# Mutating a nanobody against an HxsD-like protein from Negativicutes

Target, the HxsD-like protein: MNDSRDVKKSIMREYPQLLYPRSVIEQAVSDYAHICRIDLQTGPQVTICRFYDSRAPLQLTVQEFSNYLIELINKRGTSCLS

Starting nanobody (VHH), numbered sequentially along the chain rather than by an antibody scheme: QVQLQESGGGLVQAGGSLRLSCVASGRTVSGLIMVWFRQAPGKERKFVAAIGSRTIVYAESVKGRFTISRDNAKNTVHLQMNSLKPEDTAVYYCHSLDRAWKADYWGKGTQVTVSS

Structure prediction before any mutation:
């Protein structure tokens, strides 16, 4: 109940599709499903993620998610090069 | 499975310091979000501090007094508690969020008692 005020609080991030493939974002959303709720909205050039109901502090969760996207992208880049 | 063991609690006078440790096994702490919560008698469990890969967040009531840190070599997360107040009296719990196993784990807690 200490976070009831924040249950409806959300953070939005935009991820350019040129840099962040949708499949990478979908994998990260699946990996974070038990940590927070993430709603996806795909536009013509960006994917918008809305984060809420986080079991960790919301701002930390969003930054950790963004870092995770970069890690996943780097793994794909390494696989493509090798 | 992640298993968490807290230590470092005890009785201390107001103004004093304690250093809590949370040792993880089963996974490295570097891949986890680690969170400290506390629960005072008769009250709900409350957030204290969290540490991710590059981000640290504190509850307002502990900013400037508590410091969370991670020692990846020892697979341990610490909570340095300075300038302790009687209001800090609680059982402190270590909590991990593991995206790879899609699970979370709690330690059994360590008692901190701050006498006035």
């Amino acid at each position: 109940m200490n976070d009831s005020r924040d249950v409806k609080k959300s953070i939005m991030r935009e991820y350019p599709q040129l840099l962040y493939p949708r499949s990478v974002i979908e994998q990260a959303v699946s990996d974070y499903a038990h940590i927070c709720r993430i709603d996806l909205q795909t536009g013509p050039q960006v994917t918008i993620c809305r984060f809420y109901d986080s079991r960790a502090p919301l701002q930390l969760t969003v930054q950790e998610f963004s870092n995770y996207l970069i890690e996943l992208i780097n793994k794909r880049g390494t696989s493509c090069l090798s | 499975q992640v298993q968490l063991q807290e230590s470092g609690g005890g009785l201390v006078q107001a103004g004093g310091s304690l250093r809590l440790s949370c040792v993880a096994s089963g996974r490295t702490v570097s891949g986890l979000i680690m969170v400290w919560f506390r629960q005072a008698p008769g009250k709900e469990r409350k957030f204290v501090a969290a540490i991710g890969s590059r981000t640290i967040v504190y509850a307002e009531s502990v900013k400037g007094r508590f410091t969370i840190s991670r020692d990846n070599a020892k697979n341990t997360v610490h909570l340095q508690m300075n300038s302790l107040k009687p209001e800090d009296t609680a059982v402190y719990y270590c909590h991990s969020l593991d995206r790879a196993w899609k699970a979370d784990y709690w330690g059994k807690g360590t008692q901190v008692t701050v006498s006035s």

All structures and binding effects here are computed estimates, and none has been tested experimentally.

## 1. V35L and T55Y

With V35L in CDR1 and T55Y in CDR2, predicted binding improved over the starting design. The binder's V35 had made no consistent contact, whereas the longer leucine reached target A56. At binder position 55, threonine had rested against target L60, and tyrosine lay against target Q63 instead. Elsewhere, the binder's K102 stopped leaning on target H34.

Leucine plausibly filled space beside a small nonpolar residue, and an aromatic ring offers a broad face to a glutamine side chain. Since the mutations arrived together, neither could be credited alone. Both were carried forward in the reference, the best design so far.

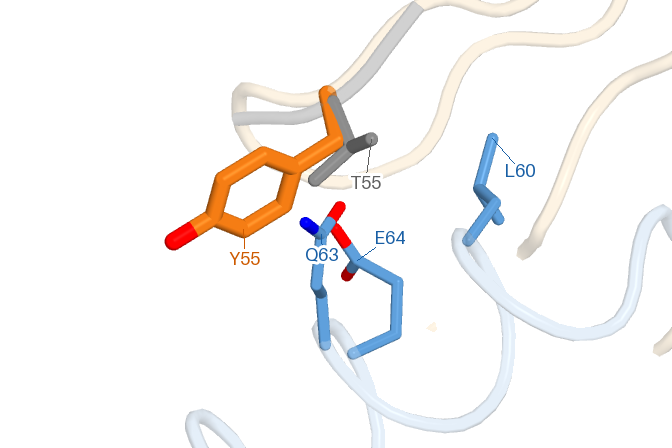
T55Y is shown with target L60, Q63 and E64, with the old side chain in gray, the new one in orange and target residues in blue. Only one of the repeated predictions is pictured each time, with dashes for its possible hydrogen bonds; only those that persist from model to model count as bonds in the text.

## 2. Y55Q

As for Y55Q, predicted binding was essentially unaffected. The reference's tyrosine had lain against target Q63, and glutamine kept that contact while also reaching target L60. The binder's K102 settled back against target H34.

An aromatic ring therefore seemed dispensable at this CDR2 position. A flexible polar side chain could apparently cover the same stretch of helix about as well. With no clear gain, the reference kept Y55.

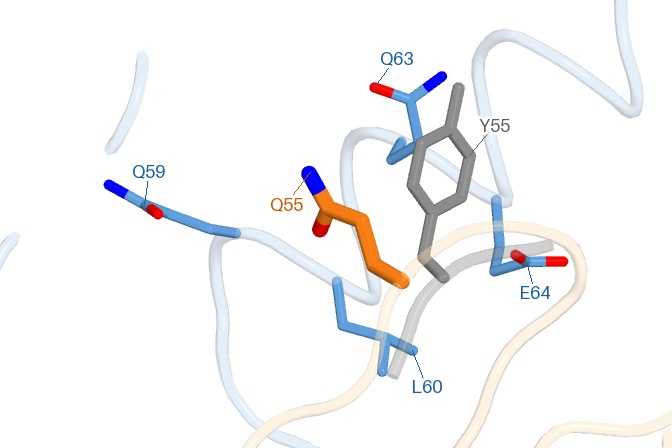
Y55Q is shown with target Q59, L60, Q63 and E64.

## 3. L35F

Against this target, L35F made for a far worse binder in the prediction. The reference's leucine had nestled against target A56, but the phenylalanine mutant could not be placed reliably on the target, leaving no new contacts to inspect.

Both residues are hydrophobic, so shape was the likelier problem. A wide, rigid ring may not have fitted between CDR1 and the target loop carrying A56. L35 stayed.

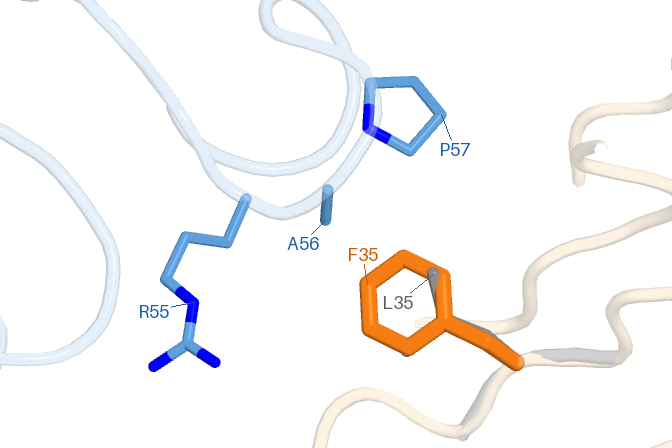
L35F is shown near target R55, A56 and P57, with the mutant laid onto the earlier design's pose.

## 4. L35P

With L35P in place, the mutant was predicted to fall far behind the reference. No trustworthy arrangement of the complex emerged to compare with leucine's contact on target A56.

Proline lacks leucine's reach, restricts the backbone and has no amide hydrogen to donate. Because binder position 35 lies where CDR1 runs into a β-strand, proline may have disturbed the nanobody's own structure as well as the contact. The mutation was dropped.

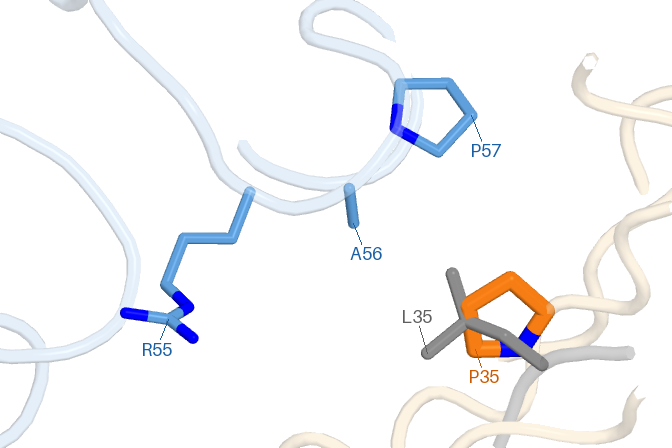
L35P is shown with target R55, A56 and P57.

## 5. A50R

The computed verdict on A50R was much weaker binding. This CDR2 alanine had sat against target P57, and with arginine the model found no convincing way to dock the binder.

A methyl group suits close contact with a proline ring. Arginine probably needed more room than was available, and its charge would have been poorly accommodated near target P57 and L60. The reference retained A50.

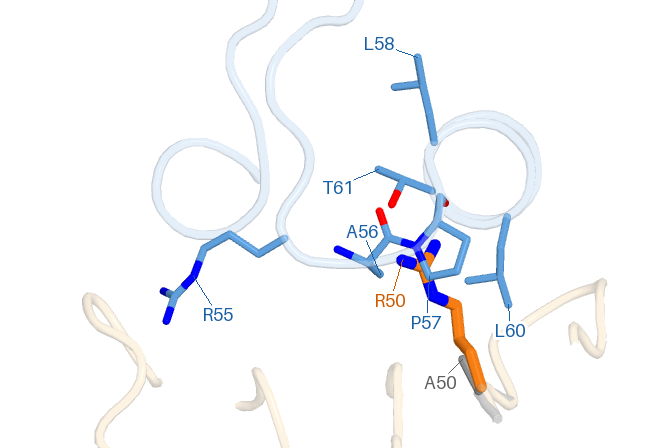
A50R is shown with the mutant laid onto the earlier design's pose, near target residues including R55, A56, P57 and L60.

## 6. W101R

W101R registered as a predicted gain in affinity. Neither tryptophan nor arginine at this CDR3 position touched the target consistently, although the binder's nearby R99 gained a contact with target D31.

The contacts did not directly explain the gain. Replacing a large aromatic residue with a flexible, charged one may have changed how the loop sat, or the added positive charge may have suited a site containing acidic residues. R101 joined the reference.

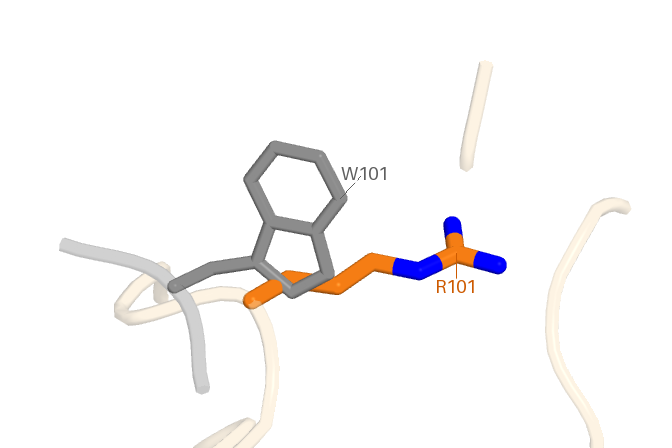
W101R is shown on the binder, with no target residue close enough to be drawn.

## 7. D104S

With D104S, modeled binding weakened. The CDR3 aspartate had rested against target R55 and formed a salt bridge with it, while its backbone hydrogen-bonded to target H34. Serine kept only hydrogen bonding to that arginine.

A neutral hydroxyl can accept a hydrogen bond from arginine but cannot balance its charge. The lost charge pairing was a likely cause of the decline, perhaps together with the lost backbone bond. D104 was kept.

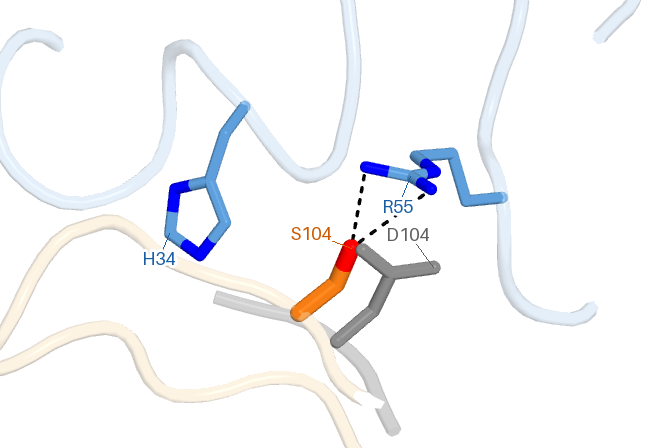
D104S is shown with target H34 and R55.

## 8. G52D

In the case of G52D, predicted binding suffered badly. The CDR2 glycine had only grazed target L60 and E64, and the aspartate mutant gave no dependable model of the complex.

Glycine's sparse contacts did not necessarily mean there was space to fill. Aspartate would have added bulk and a negative charge beside a leucine and a glutamate, and it may also have restricted the backbone. Any of these could have kept CDR2 off the target helix. G52 remained.

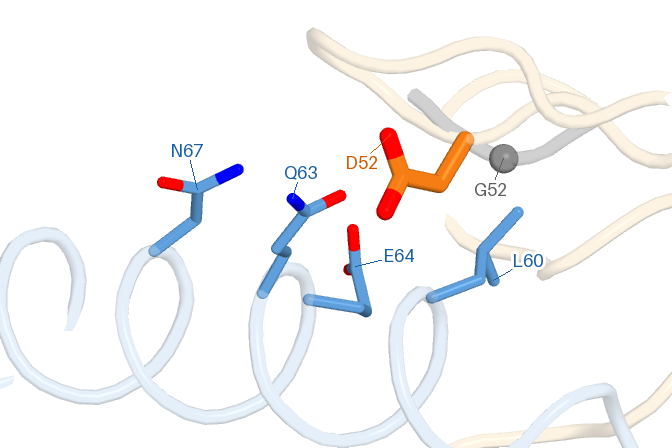
G52D is shown with target L60, Q63, E64 and N67.

## 9. Y55W

Y55W made for a worse binder of the target, according to the model. Tyrosine had lain against target Q63. Tryptophan did so too, and also hydrogen-bonded to that residue and extended to target N67.

The contacts looked richer and so did not account for the loss. Given that glutamine had matched tyrosine, extra aromatic surface may have offered little here while being harder to accommodate. The reference kept Y55.

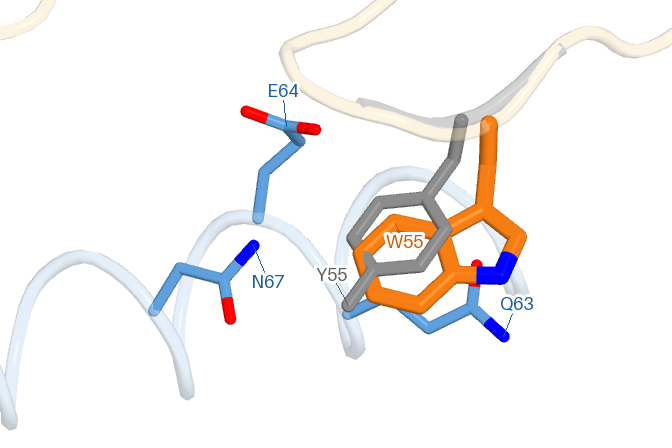
Y55W is shown with target Q63, E64 and N67.

## 10. L35V and A103W

Once L35V in CDR1 and A103W in CDR3 were introduced, the reference was predicted to be the better binder by far. The binder's L35 had contacted target A56, and its A103 had lightly brushed target H34. The double mutant had no reliable placement.

Valine had been compatible with a modeled complex in the starting design, which cast suspicion on the bulky tryptophan crowding target H34. However, A103W was never tried alone, and shortening L35 could have contributed. Neither mutation was kept.

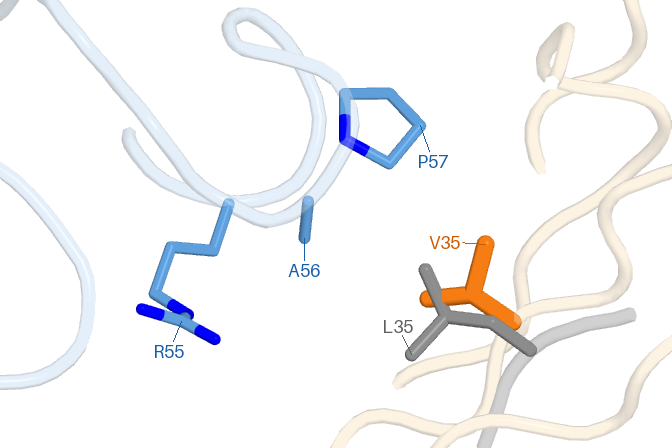
L35V is shown with target R55, A56 and P57.

## 11. S53A

For S53A, the predicted verdict was improved binding. This CDR2 serine had hydrogen-bonded to target E64 through both its side chain and its backbone, and alanine preserved only the backbone interaction. However, the backbones of binder R54 and Y55 now also bonded to target E64, and R54 came to rest against target N67. The binder's A50 lost its contact with target P57.

Removing the hydroxyl may have let the glutamate settle against the loop's backbone amides, which can cradle a carboxylate. Giving up a side-chain hydrogen bond thus seemed to allow a better arrangement of the whole loop. A53 was carried into the reference.

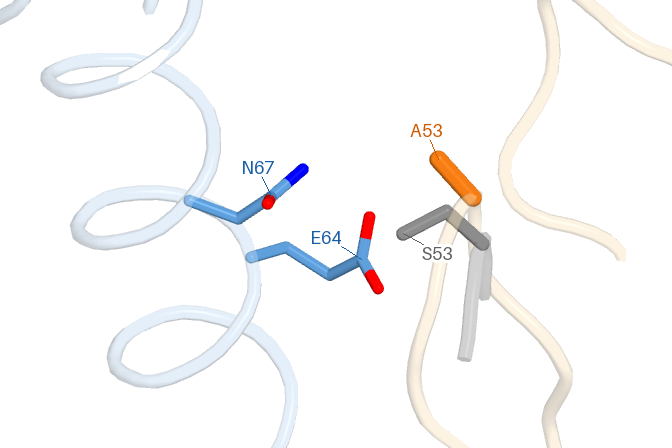
S53A is shown with target E64 and N67.

## 12. I33H

I33H came out as a predicted loss of affinity. The CDR1 isoleucine had only skimmed target I35, A56 and L60, while histidine lay against target E64.

Those light contacts were all with nonpolar residues, so isoleucine may have helped shield a hydrophobic patch that a polar ring suited less well. Histidine might also have interfered with the way CDR2 held target E64. I33 stayed.

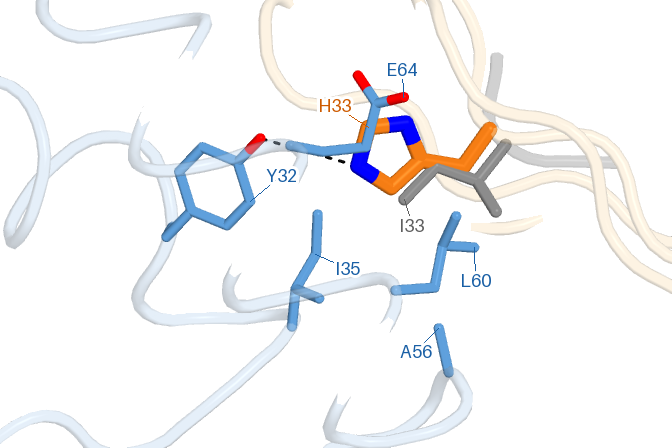
I33H is shown with target Y32, I35, A56, L60 and E64.

## 13. A50M and L97V

With A50M in CDR2 and L97V in CDR3, computed binding weakened sharply. The binder's A50 had been at the edge of contact with target P57 and L60, while its L97 had been tucked against target I35, R55 and A56. No credible docked structure was obtained for the mutant.

Methionine could have crowded position 50, as suspected for arginine, and valine could have been too short to fill leucine's place. The effects could not be separated, and both mutations were discarded.

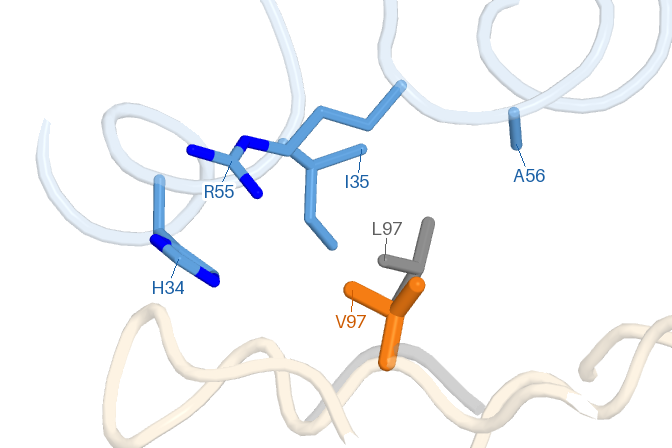
L97V is shown near target H34, I35, R55 and A56, with the mutant laid onto the earlier design's pose.

## 14. K102N

When it came to K102N, predicted binding suffered heavily. The CDR3 lysine had lain along target H34 and hydrogen-bonded to the backbone of target S30. Asparagine stayed against H34 and formed a hydrogen bond with it, but no longer reached S30.

Lysine's length probably mattered, letting it cover the histidine while delivering its amine to a backbone carbonyl. Its charge may also have suited the neighboring target D31. A short, neutral amide could do neither, and K102 was retained.

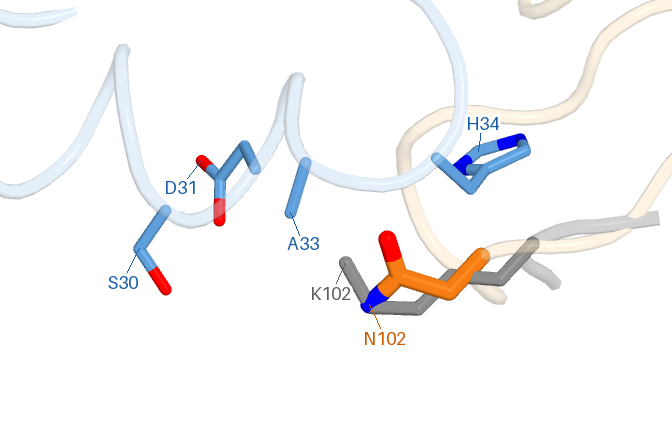
K102N is shown with target S30, D31, A33 and H34.

## 15. Y55I

Against the target, Y55I was predicted to make a much worse binder. Tyrosine had contacted target Q63 and E64, with its backbone hydrogen-bonded to E64. Isoleucine touched both and added target L60, but the backbone bond disappeared. In CDR3, binder R99 lost contact with target I35 and K102 lost its bond to target S30, although D104 moved against target R55.

Isoleucine branches close to the backbone and may have shifted CDR2, with effects across the interface. The starting threonine shares that branching, but it was never compared in this background, so the explanation remained tentative. Y55 stayed.

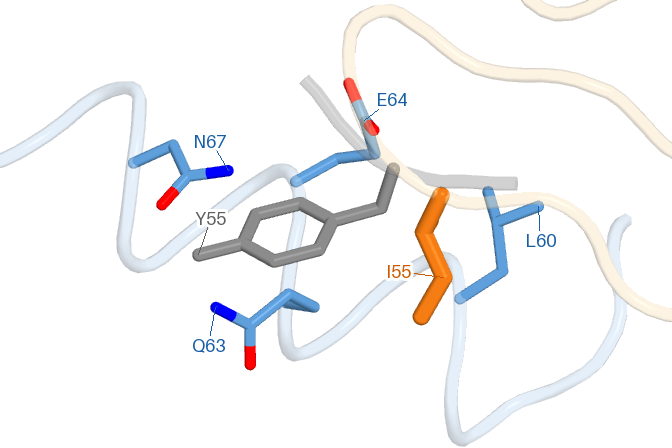
Y55I is shown with target L60, Q63, E64 and N67.

## 16. L35I

With L35I in place, the mutant roughly matched the reference in predicted binding. Isoleucine contacted target A56 just as leucine had, and the binder's A50 regained its contact with target P57.

Set beside phenylalanine and proline, this suggested that the position suited a medium-sized aliphatic side chain, with some freedom in its branching. The reference kept L35.

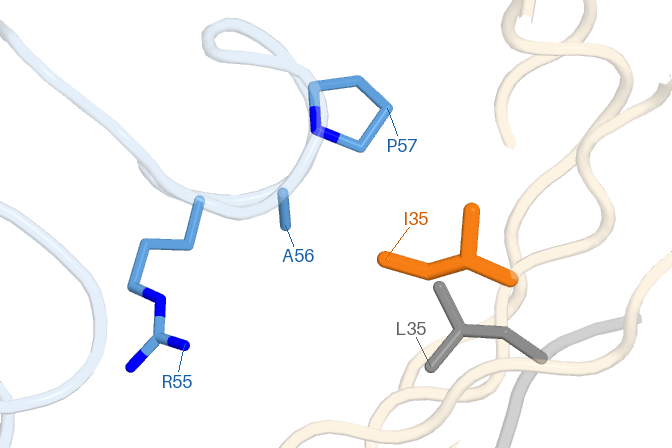
L35I is shown with target R55, A56 and P57.

## The overall best design

The best design came from mutant 11 and carried V35L, S53A, T55Y and W101R. It was predicted to bind far better than the starting nanobody, with moderate confidence in the modeled interface.

Its sequence: QVQLQESGGGLVQAGGSLRLSCVASGRTVSGLIMLWFRQAPGKERKFVAAIGARYIVYAESVKGRFTISRDNAKNTVHLQMNSLKPEDTAVYYCHSLDRARKADYWGKGTQVTVSS

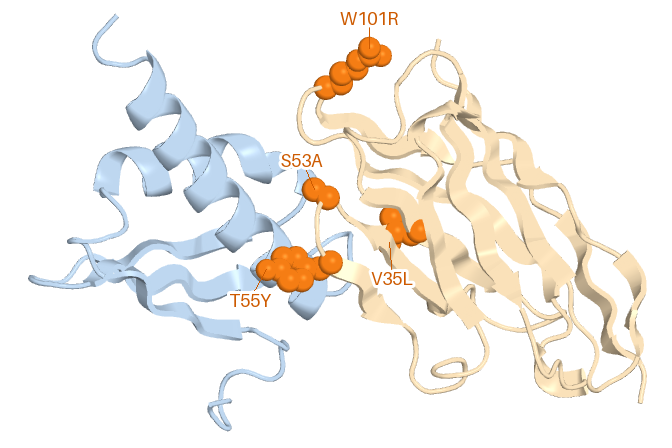
The whole final complex is shown with the target in pale blue, the binder in pale orange and the side chains that differ from the start as orange spheres.

## What this target wants from a binder

Around the target's A56 and P57 loop, the predictions favored closely fitted nonpolar residues. Leucine or isoleucine served at binder position 35, with isoleucine at 33 and alanine at 50. Binder F47, V57 and L97 completed this patch, though none was mutated alone.

Along the target helix bearing Q63, E64 and N67, they favored a CDR2 that offered its backbone to E64, with glycine at 52 and alanine at 53. Tyrosine suited position 55, and glutamine did about as well when tried before S53A.

In CDR3, they favored a long lysine at 102 for target S30 and H34, and an aspartate at 104 for target R55. Binder R99 lay against target D31, Y32, I35 and Y68, while A103 bonded through its backbone to target H34. Arginine was preferred to tryptophan at 101 despite making no steady contact.

The predictions argued against phenylalanine or proline at binder position 35, histidine at 33, arginine at 50, aspartate at 52, tryptophan or isoleucine at 55, and short neutral replacements at 102 or 104. Added bulk at 103 was also suspect, though never isolated.